Side-chain requirements of a nanobody directed at a copper-binding protein

The target is a copper-binding protein, represented by this sequence: MKTYLKPLLAALALTATPTLPALAHHSYSMFDMNKMIELKATVTRFKWQNPHAFIEADVAIPNGTEHWAIEMTSPNNLIQSGWKRTSLKPGDKVTLYVHPLRSGARGGSYAGVRFADGSTLGEVK

The starting binder is a nanobody, numbered sequentially along its chain: QVQLVESGGGLVQAGGSLRLSCAASGSTSSITYVGWYRQAPGKQRELVAAIFGEAAPSYADSVKGRFTLSRDNAKNTVYLQMNSLKPEDTAVYYCNVGNGYDYWGQGTQVTVSS

Predicted complex (target, then binder):
Amino acid sequence: MKTYLKPLLAALALTATPTLPALAHHSYSMFDMNKMIELKATVTRFKWQNPHAFIEADVAIPNGTEHWAIEMTSPNNLIQSGWKRTSLKPGDKVTLYVHPLRSGARGGSYAGVRFADGSTLGEVK
Amino acid sequence: QVQLVESGGGLVQAGGSLRLSCAASGSTSSITYVGWYRQAPGKQRELVAAIFGEAAPSYADSVKGRFTLSRDNAKNTVYLQMNSLKPEDTAVYYCNVGNGYDYWGQGTQVTVSS
């Protein structure tokens, strides 16, 4: 004698959508625009590219160097401020003025430069 | 807009290893900053590892030599290899990317038992 019991489905509709899509966070730039640091550096590459140019450089530290990346604006904006594709080449010794990353990672946003001949662009100290 | 999904967390014994993944989707073409952060109960979120552009990766002192950050740009994925895990590494781990805006994942739990 077998009786078939229909199991009552208790609807446990626990759908936890874990998060709404994160809103874009404009309250923090990844760069600390309230700080400017000075970097004694040897250029390893000058990336003249859209949407951002980059300076890659070996930055002097006690007992050696660290490889850094410095984000700049677009080539068109840089031309308007006196830059050329040829303004830097590998081996150039420069002082870079940079708004650092808030994280402390090896990088920042370009603010100014002092070239080996003493000439400058942007914000320098 | 960028969306981030962390995975690879779990429960592991001290001395063990885990690899976390952070897959990015959406408008990913200008992502230059990637960071891994962690938050333990009752503590503030802290940086674990970060990379910007083609620079050398940076690590918190507490994880140097044990954790390795890497990225696969073709897959828009960032990894955190965690070796020699300790109970103090127990936290929710978040990836963070920057392209002028800050984006955060939902986090993945890592629990290291003694």
């Amino acid at each position: 004698m077998k009786t078939y019991l229909k199991p009552l489905l208790a609807a446990l509709a626990l759908t936890a959508t874990p998060t709404l899509p994160a809103l874009a966070h404009h309250s923090y730039s990844m760069f600390d625009m309230n700080k400017m640091i000075e970097l004694k550096a040897t250029v390893t590459r000058f990336k003249w590219q859209n949407p951002h140019a980059f300076i890659e450089a070996d930055v002097a530290i006690p007992n050696g160097t660290e490889h850094w990346a410095i984000e700049m604006t677009s080539p068109n904006n840089l031309i308007q401020s006196g830059w050329k594709r040829t303004s830097l080449k590998p081996g150039d010794k420069v002082t870079l003025y940079v708004h650092p990353l808030r994280s402390g990672a090896r990088g920042g946003s370009y603010a100014g430069v002092r070239f080996a001949d003493g000439s400058t662009l942007g914000e320098v100290k | 807009q960028v969306q981030l999904v962390e995975s690879g967390g779990g429960l592991v014994q001290a001395g063990g290893s885990l690899r976390l993944s952070c897959a990015a989707s959406g408008s990913t073409s200008s992502i230059t900053y990637v960071g891994w952060y962690r938050q333990a109960p009752g503590k503030q979120r802290e940086l674990v590892a970060a990379i910007f552009g083609e620079a050398a990766p940076s690590y918190a002192d507490s994880v140097k030599g044990r954790f390795t950050l890497s990225r696969d740009n073709a897959k828009n994925t960032v990894y955190l290899q965690m070796n020699s895990l300790k109970p103090e590494d127990t936290a929710v781990y978040y990836c963070n990317v920057g392209n002028g805006y800050d984006y955060w994942g939902q986090g993945t739990q890592v629990t290291v038992s003694s």

All structures and binding effects described here are computed predictions, not measurements.

The first candidate carries F52→Q in CDR2, and its modelled interaction is much weaker than that of the starting design, which serves as the template. The binder's F52 lies against target residues M30, F31, F54, A69, E71, L101 and G107, whereas the glutamine variant cannot be placed reliably. A flexible, polar amide is probably a poor replacement for an aromatic ring in this largely hydrophobic pocket.

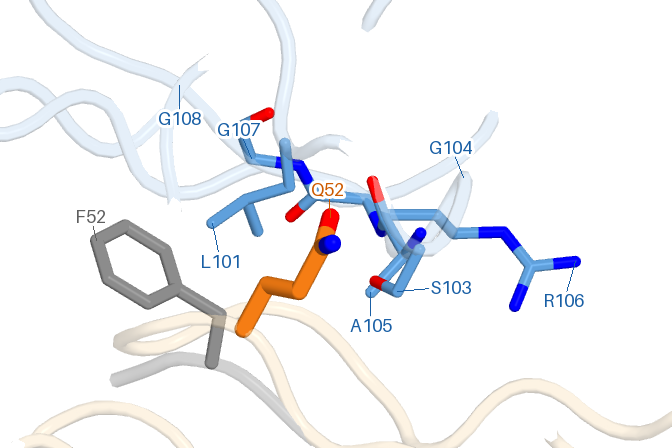
F52→Q is overlaid on the template pose near target L101 and S103 to G108, with the old side chain gray, the new one orange and target residues blue. Here and below, any dashes link polar atoms that lie close in one sampled model; the text counts only contacts that most of the models share.

Combining F52→Y, S58→V and Y101→R also makes the modelled interaction much weaker. In the template, S58 of CDR2 forms a hydrogen bond with target R106, while Y101 of CDR3 has no steady partner. Valine lacks the serine hydroxyl, and tyrosine adds one to the closely surrounded ring at position 52. Either might be costly, but no dependable pose emerges and the substitutions cannot be judged separately.

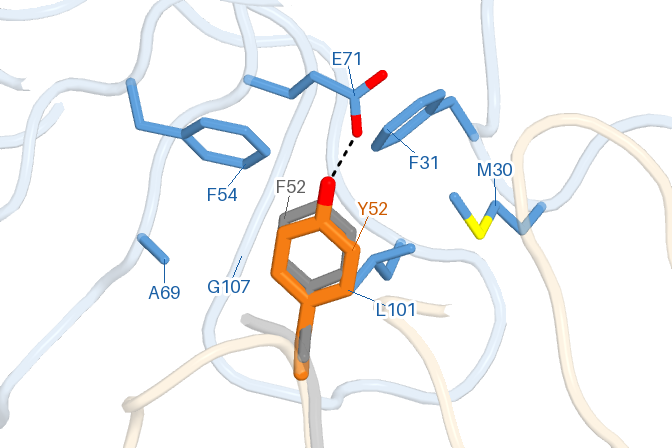
F52→Y is shown among target M30, F31, F54, A69, E71, L101 and G107.

With D102→G in CDR3, the modelled interaction gets weaker. The aspartate rests against target H25, and glycine keeps no stable contact. As the pose shifts, binder N99 gains packing and a hydrogen bond at target M30, but the hydrogen bonds from binder Y33 to target S103 and from binder S58 to target R106 disappear. D102 may therefore help to hold the nanobody in an orientation that suits its other loops.

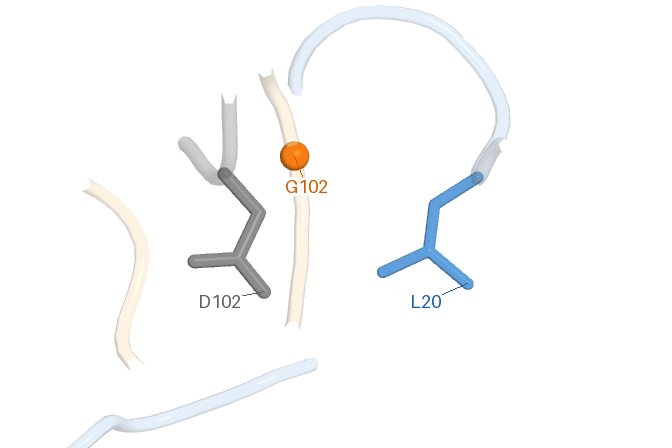
D102→G is shown with target L20, with the template laid onto the new pose.

The next candidate joins E54→Q, S58→D and Y101→P, giving a weaker modelled interaction. Binder D58 forms a salt bridge with target R106, bonds to its backbone and packs against it and A105, while binder P101 reaches target Y28. However, Q54 in CDR2 only grazes target K47 and E56, where the glutamate had packed against E56. The pose also moves, separating binder A55 from target W68 and R106 and breaking the backbone hydrogen bond between binder A56 and target H67. These losses appear to outweigh an attractive charge pair.

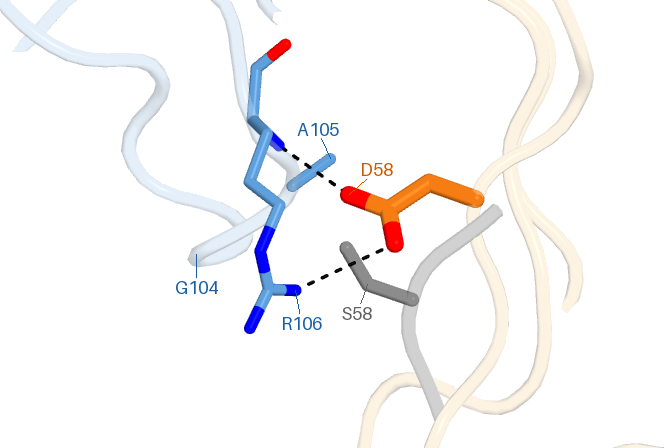
S58→D is shown beside target G104, A105 and R106.

The substitution A56→T in CDR2 makes the modelled interaction stronger. Threonine preserves the backbone-to-backbone hydrogen bond with target H67, which lies in a strand, and adds a side-chain bond to the backbone of that residue. Its hydroxyl plausibly reinforces the existing pairing. Nearby, binder E54 no longer packs against target E56, although their like charges lie close together. This candidate becomes the template, and T56 is carried forward.

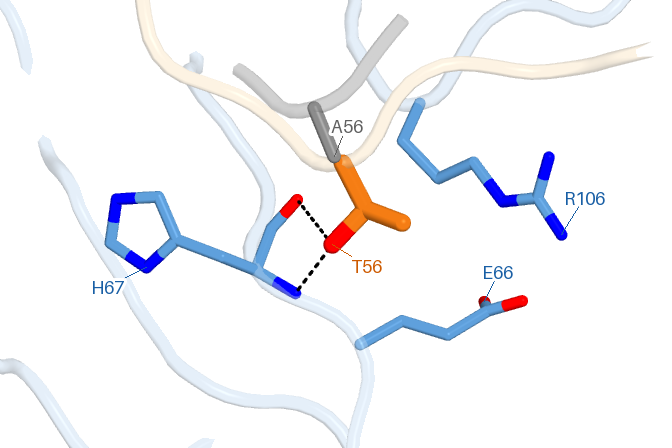
A56→T is shown with target E66, H67 and R106.

When A55→L, T56→I and G98→S are made together, the modelled interaction weakens sharply. In the template, A55 sits against target W68 and R106, and G98 of CDR3 just brushes target M30. The candidate has no reliable pose. Leucine may be too large for its site, and isoleucine cannot supply the threonine's side-chain hydrogen bond, but their shares in the loss are unresolved.

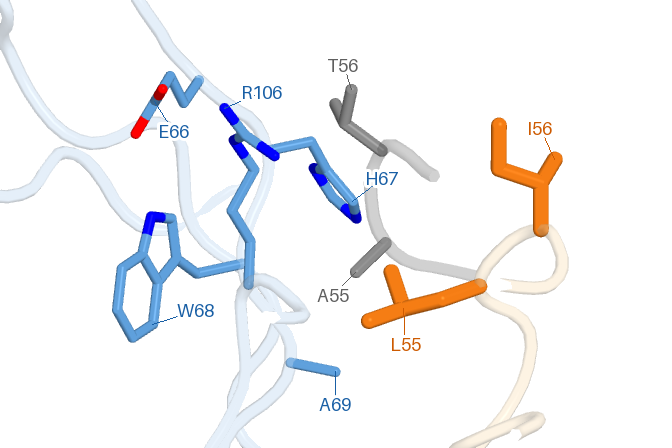
A55→L and T56→I are shown with target E66, H67, W68, A69 and R106.

A much weaker modelled interaction also follows from F52→A, E54→K and P57→Q, all in CDR2. Lysine could in principle relieve repulsion from target E56, but alanine removes the ring from the hydrophobic pocket, and glutamine replaces a rigid proline whose backbone bonds to target R106. No convincing complex is predicted. Given the earlier result for F52→Q, loss of the ring is a likely contributor.

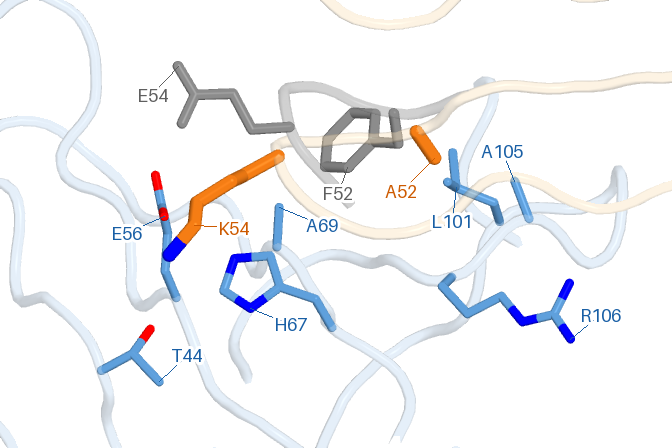
F52→A and E54→K are overlaid on the template pose near target E56, H67, A69, L101 and R106.

In CDR1, Y33→M alone leaves the modelled interaction much weaker. The tyrosine lies against target M30, L101 and S103 and forms a hydrogen bond with S103. Methionine retains target M30 and reaches A105, but gives up L101 and S103. Hydrophobic character alone thus seems insufficient where tyrosine offers both a broad ring and a polar group.

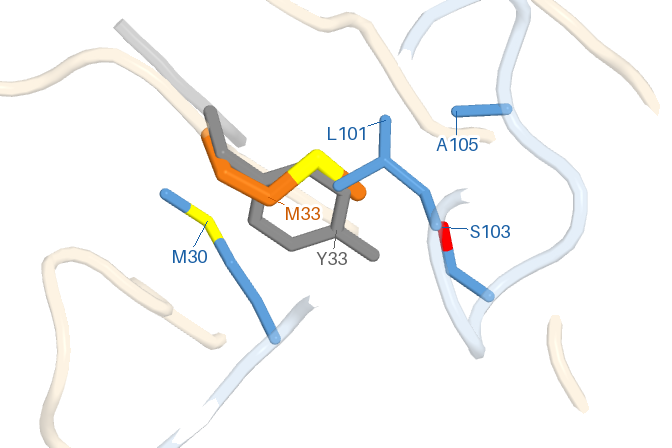
Y33→M is shown among target M30, L101, S103 and A105.

The modelled interaction is essentially unchanged by Y101→G. Neither residue at this CDR3 position holds a steady contact with the target, which may explain why the ring is dispensable even though the pose shifts. The template keeps its tyrosine.

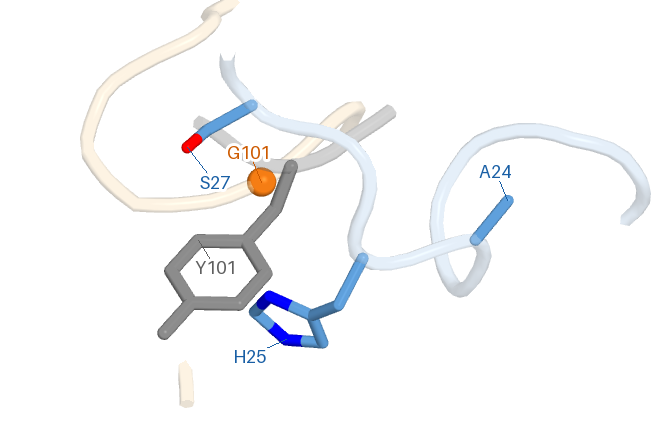
Y101→G is shown near target A24, H25 and S27, with the template laid onto the new pose.

At the same position, Y101→L leaves the modelled interaction about as strong as before. Leucine, like tyrosine, finds no lasting partner on the target and is not retained. Taken with glycine, it suggests that this binder position tolerates very different sizes.

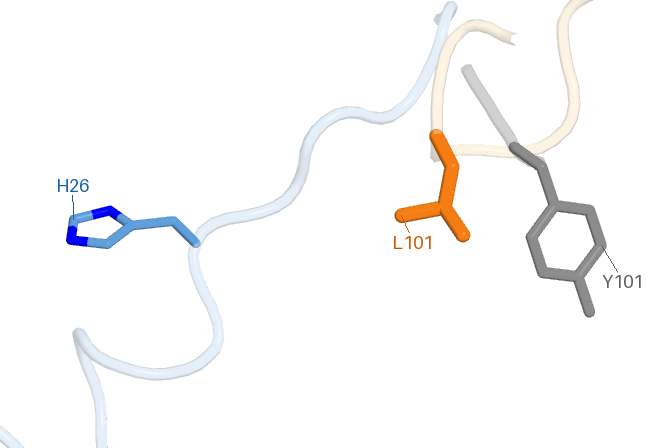
Y101→L is shown near target H26.

For the candidate bearing Y33→M, T56→Y and S58→I, the modelled interaction is far weaker. Each substitution replaces a side chain that forms a hydrogen bond with the target, at S103, H67 and R106 respectively, and no trustworthy pose remains. Because Y33→M is already damaging alone, little can be inferred about the other two.

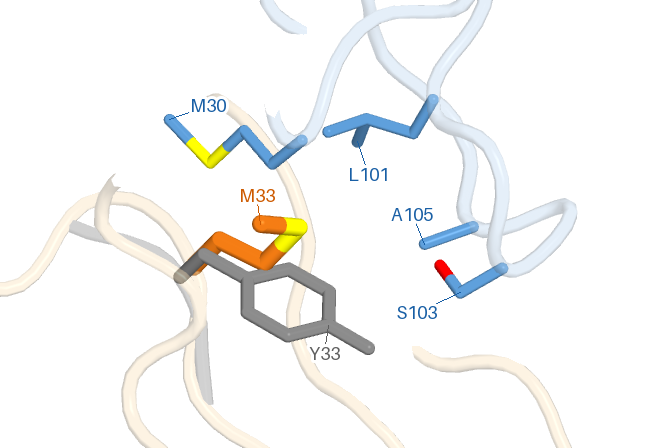
Y33→M is overlaid on the template pose among target M30, L101, S103 and A105.

Introducing A55→F by itself greatly weakens the modelled interaction. The alanine's methyl group fits against target W68 and R106, directly beside the backbone pairing made by binder T56. With phenylalanine the placement of the nanobody becomes uncertain, probably because the ring prevents so close an approach to the target strand.

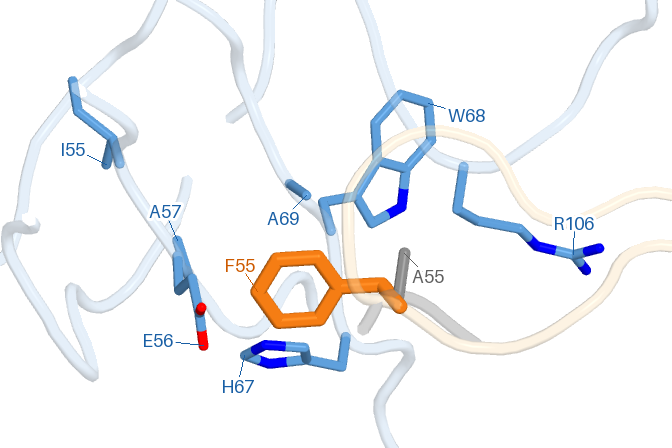
A55→F is overlaid on the template pose near target I55 to A57, H67 to A69 and R106.

Together, E54→D, N99→Y and Y101→N yield a weaker modelled interaction. Binder D54 gains a salt bridge with target K47 while staying near the like charge of target E56. In CDR3, Y99 packs against target M30, which the asparagine only skimmed, and position 101 remains without a steady partner. These apparently favorable contacts do not explain the decline.

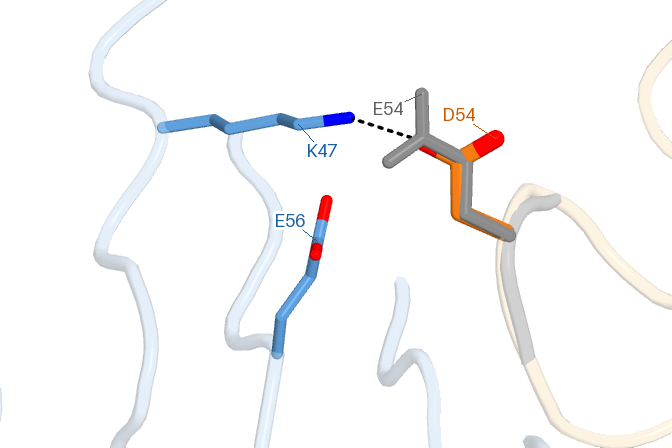
E54→D is shown with target K47 and E56.

Tested alone, A55→L makes the modelled interaction much weaker. The alanine's fit against target W68 and R106 gives way to a complex with no dependable pose. Since aliphatic and aromatic replacements fare alike, bulk is the likely problem, and this substitution could by itself account for the loss in the earlier combination containing it.

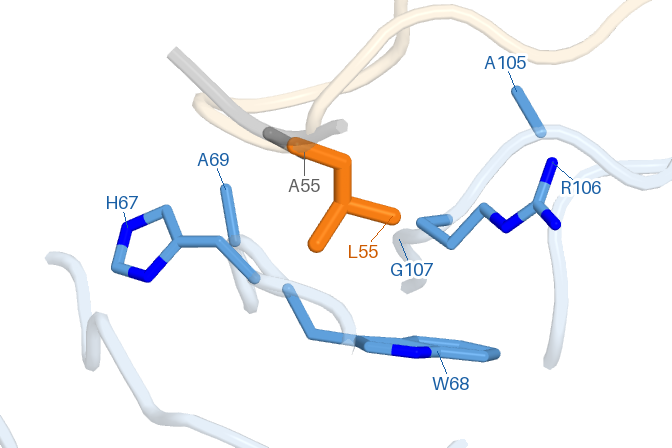
A55→L is overlaid on the template pose near target H67 to A69 and A105 to G107.

With A55→L accompanied by N99→I and Y101→S, the modelled interaction is again much weaker. In the template, the two CDR3 residues offer only a glancing contact between N99 and target M30. Replacing them does not restore a reliable pose, consistent with persistent crowding at binder position 55.

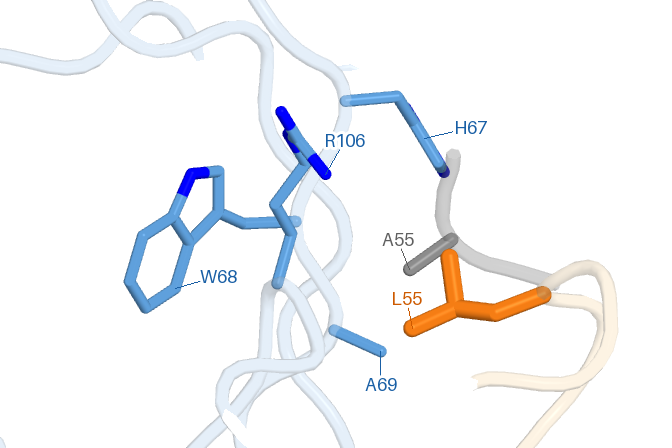
A55→L is shown with target H67, W68, A69 and R106.

Another candidate combines S58→K, Y101→F and Y103→L, and the modelled interaction gets stronger. Binder K58 exchanges the serine's hydrogen bond with target R106 for packing against the target loop at G104 and A105, plausibly through its long aliphatic segment. In CDR3, F101 lightly touches target H26, while position 103 has no steady contact before or after. Lysine makes the most visible difference, but no candidate isolates it, so the gain belongs to the set. All three substitutions are retained.

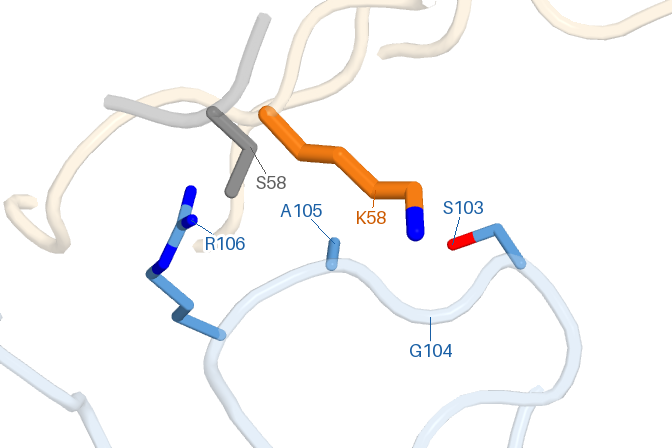
S58→K is shown beside target S103, G104, A105 and R106.

The best design overall therefore carries A56→T, S58→K, Y101→F and Y103→L. Its interface is predicted with confidence, and its modelled interaction is much stronger than that of the starting nanobody.

Its sequence is: QVQLVESGGGLVQAGGSLRLSCAASGSTSSITYVGWYRQAPGKQRELVAAIFGEATPKYADSVKGRFTLSRDNAKNTVYLQMNSLKPEDTAVYYCNVGNGFDLWGQGTQVTVSS

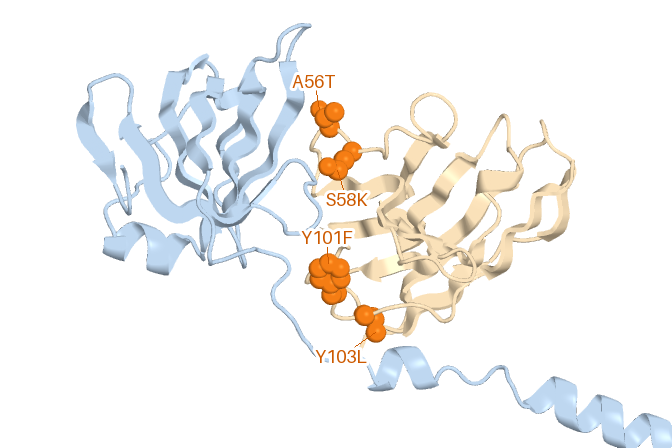
The whole final complex is shown with the target pale blue, the binder pale orange and the side chains that differ from the start as orange spheres.

Against this target, the predictions favor an interface carried by CDR2 and supported by CDR1. They favor phenylalanine at binder position 52, in the pocket around target M30, F31, F54 and L101, and tyrosine at position 33, where it both packs and bonds to target S103. A small residue suits binder position 55, and threonine at 56 adds to the backbone pairing with target H67, next to the backbone bond from binder P57 to target R106. Lysine at binder position 58 is favored in the company of F101 and L103.

In CDR3, position 101 is tolerant, whereas position 102 is better served by aspartate than by glycine; in the best design D102 packs against target Y28 and bonds to its backbone. The predictions argue against removing the aromatic rings at binder positions 33 and 52 or adding bulk at 55. They also discourage judging a candidate by a new salt bridge, since those formed with target K47 and R106 both occur in combinations whose modelled interaction is weaker.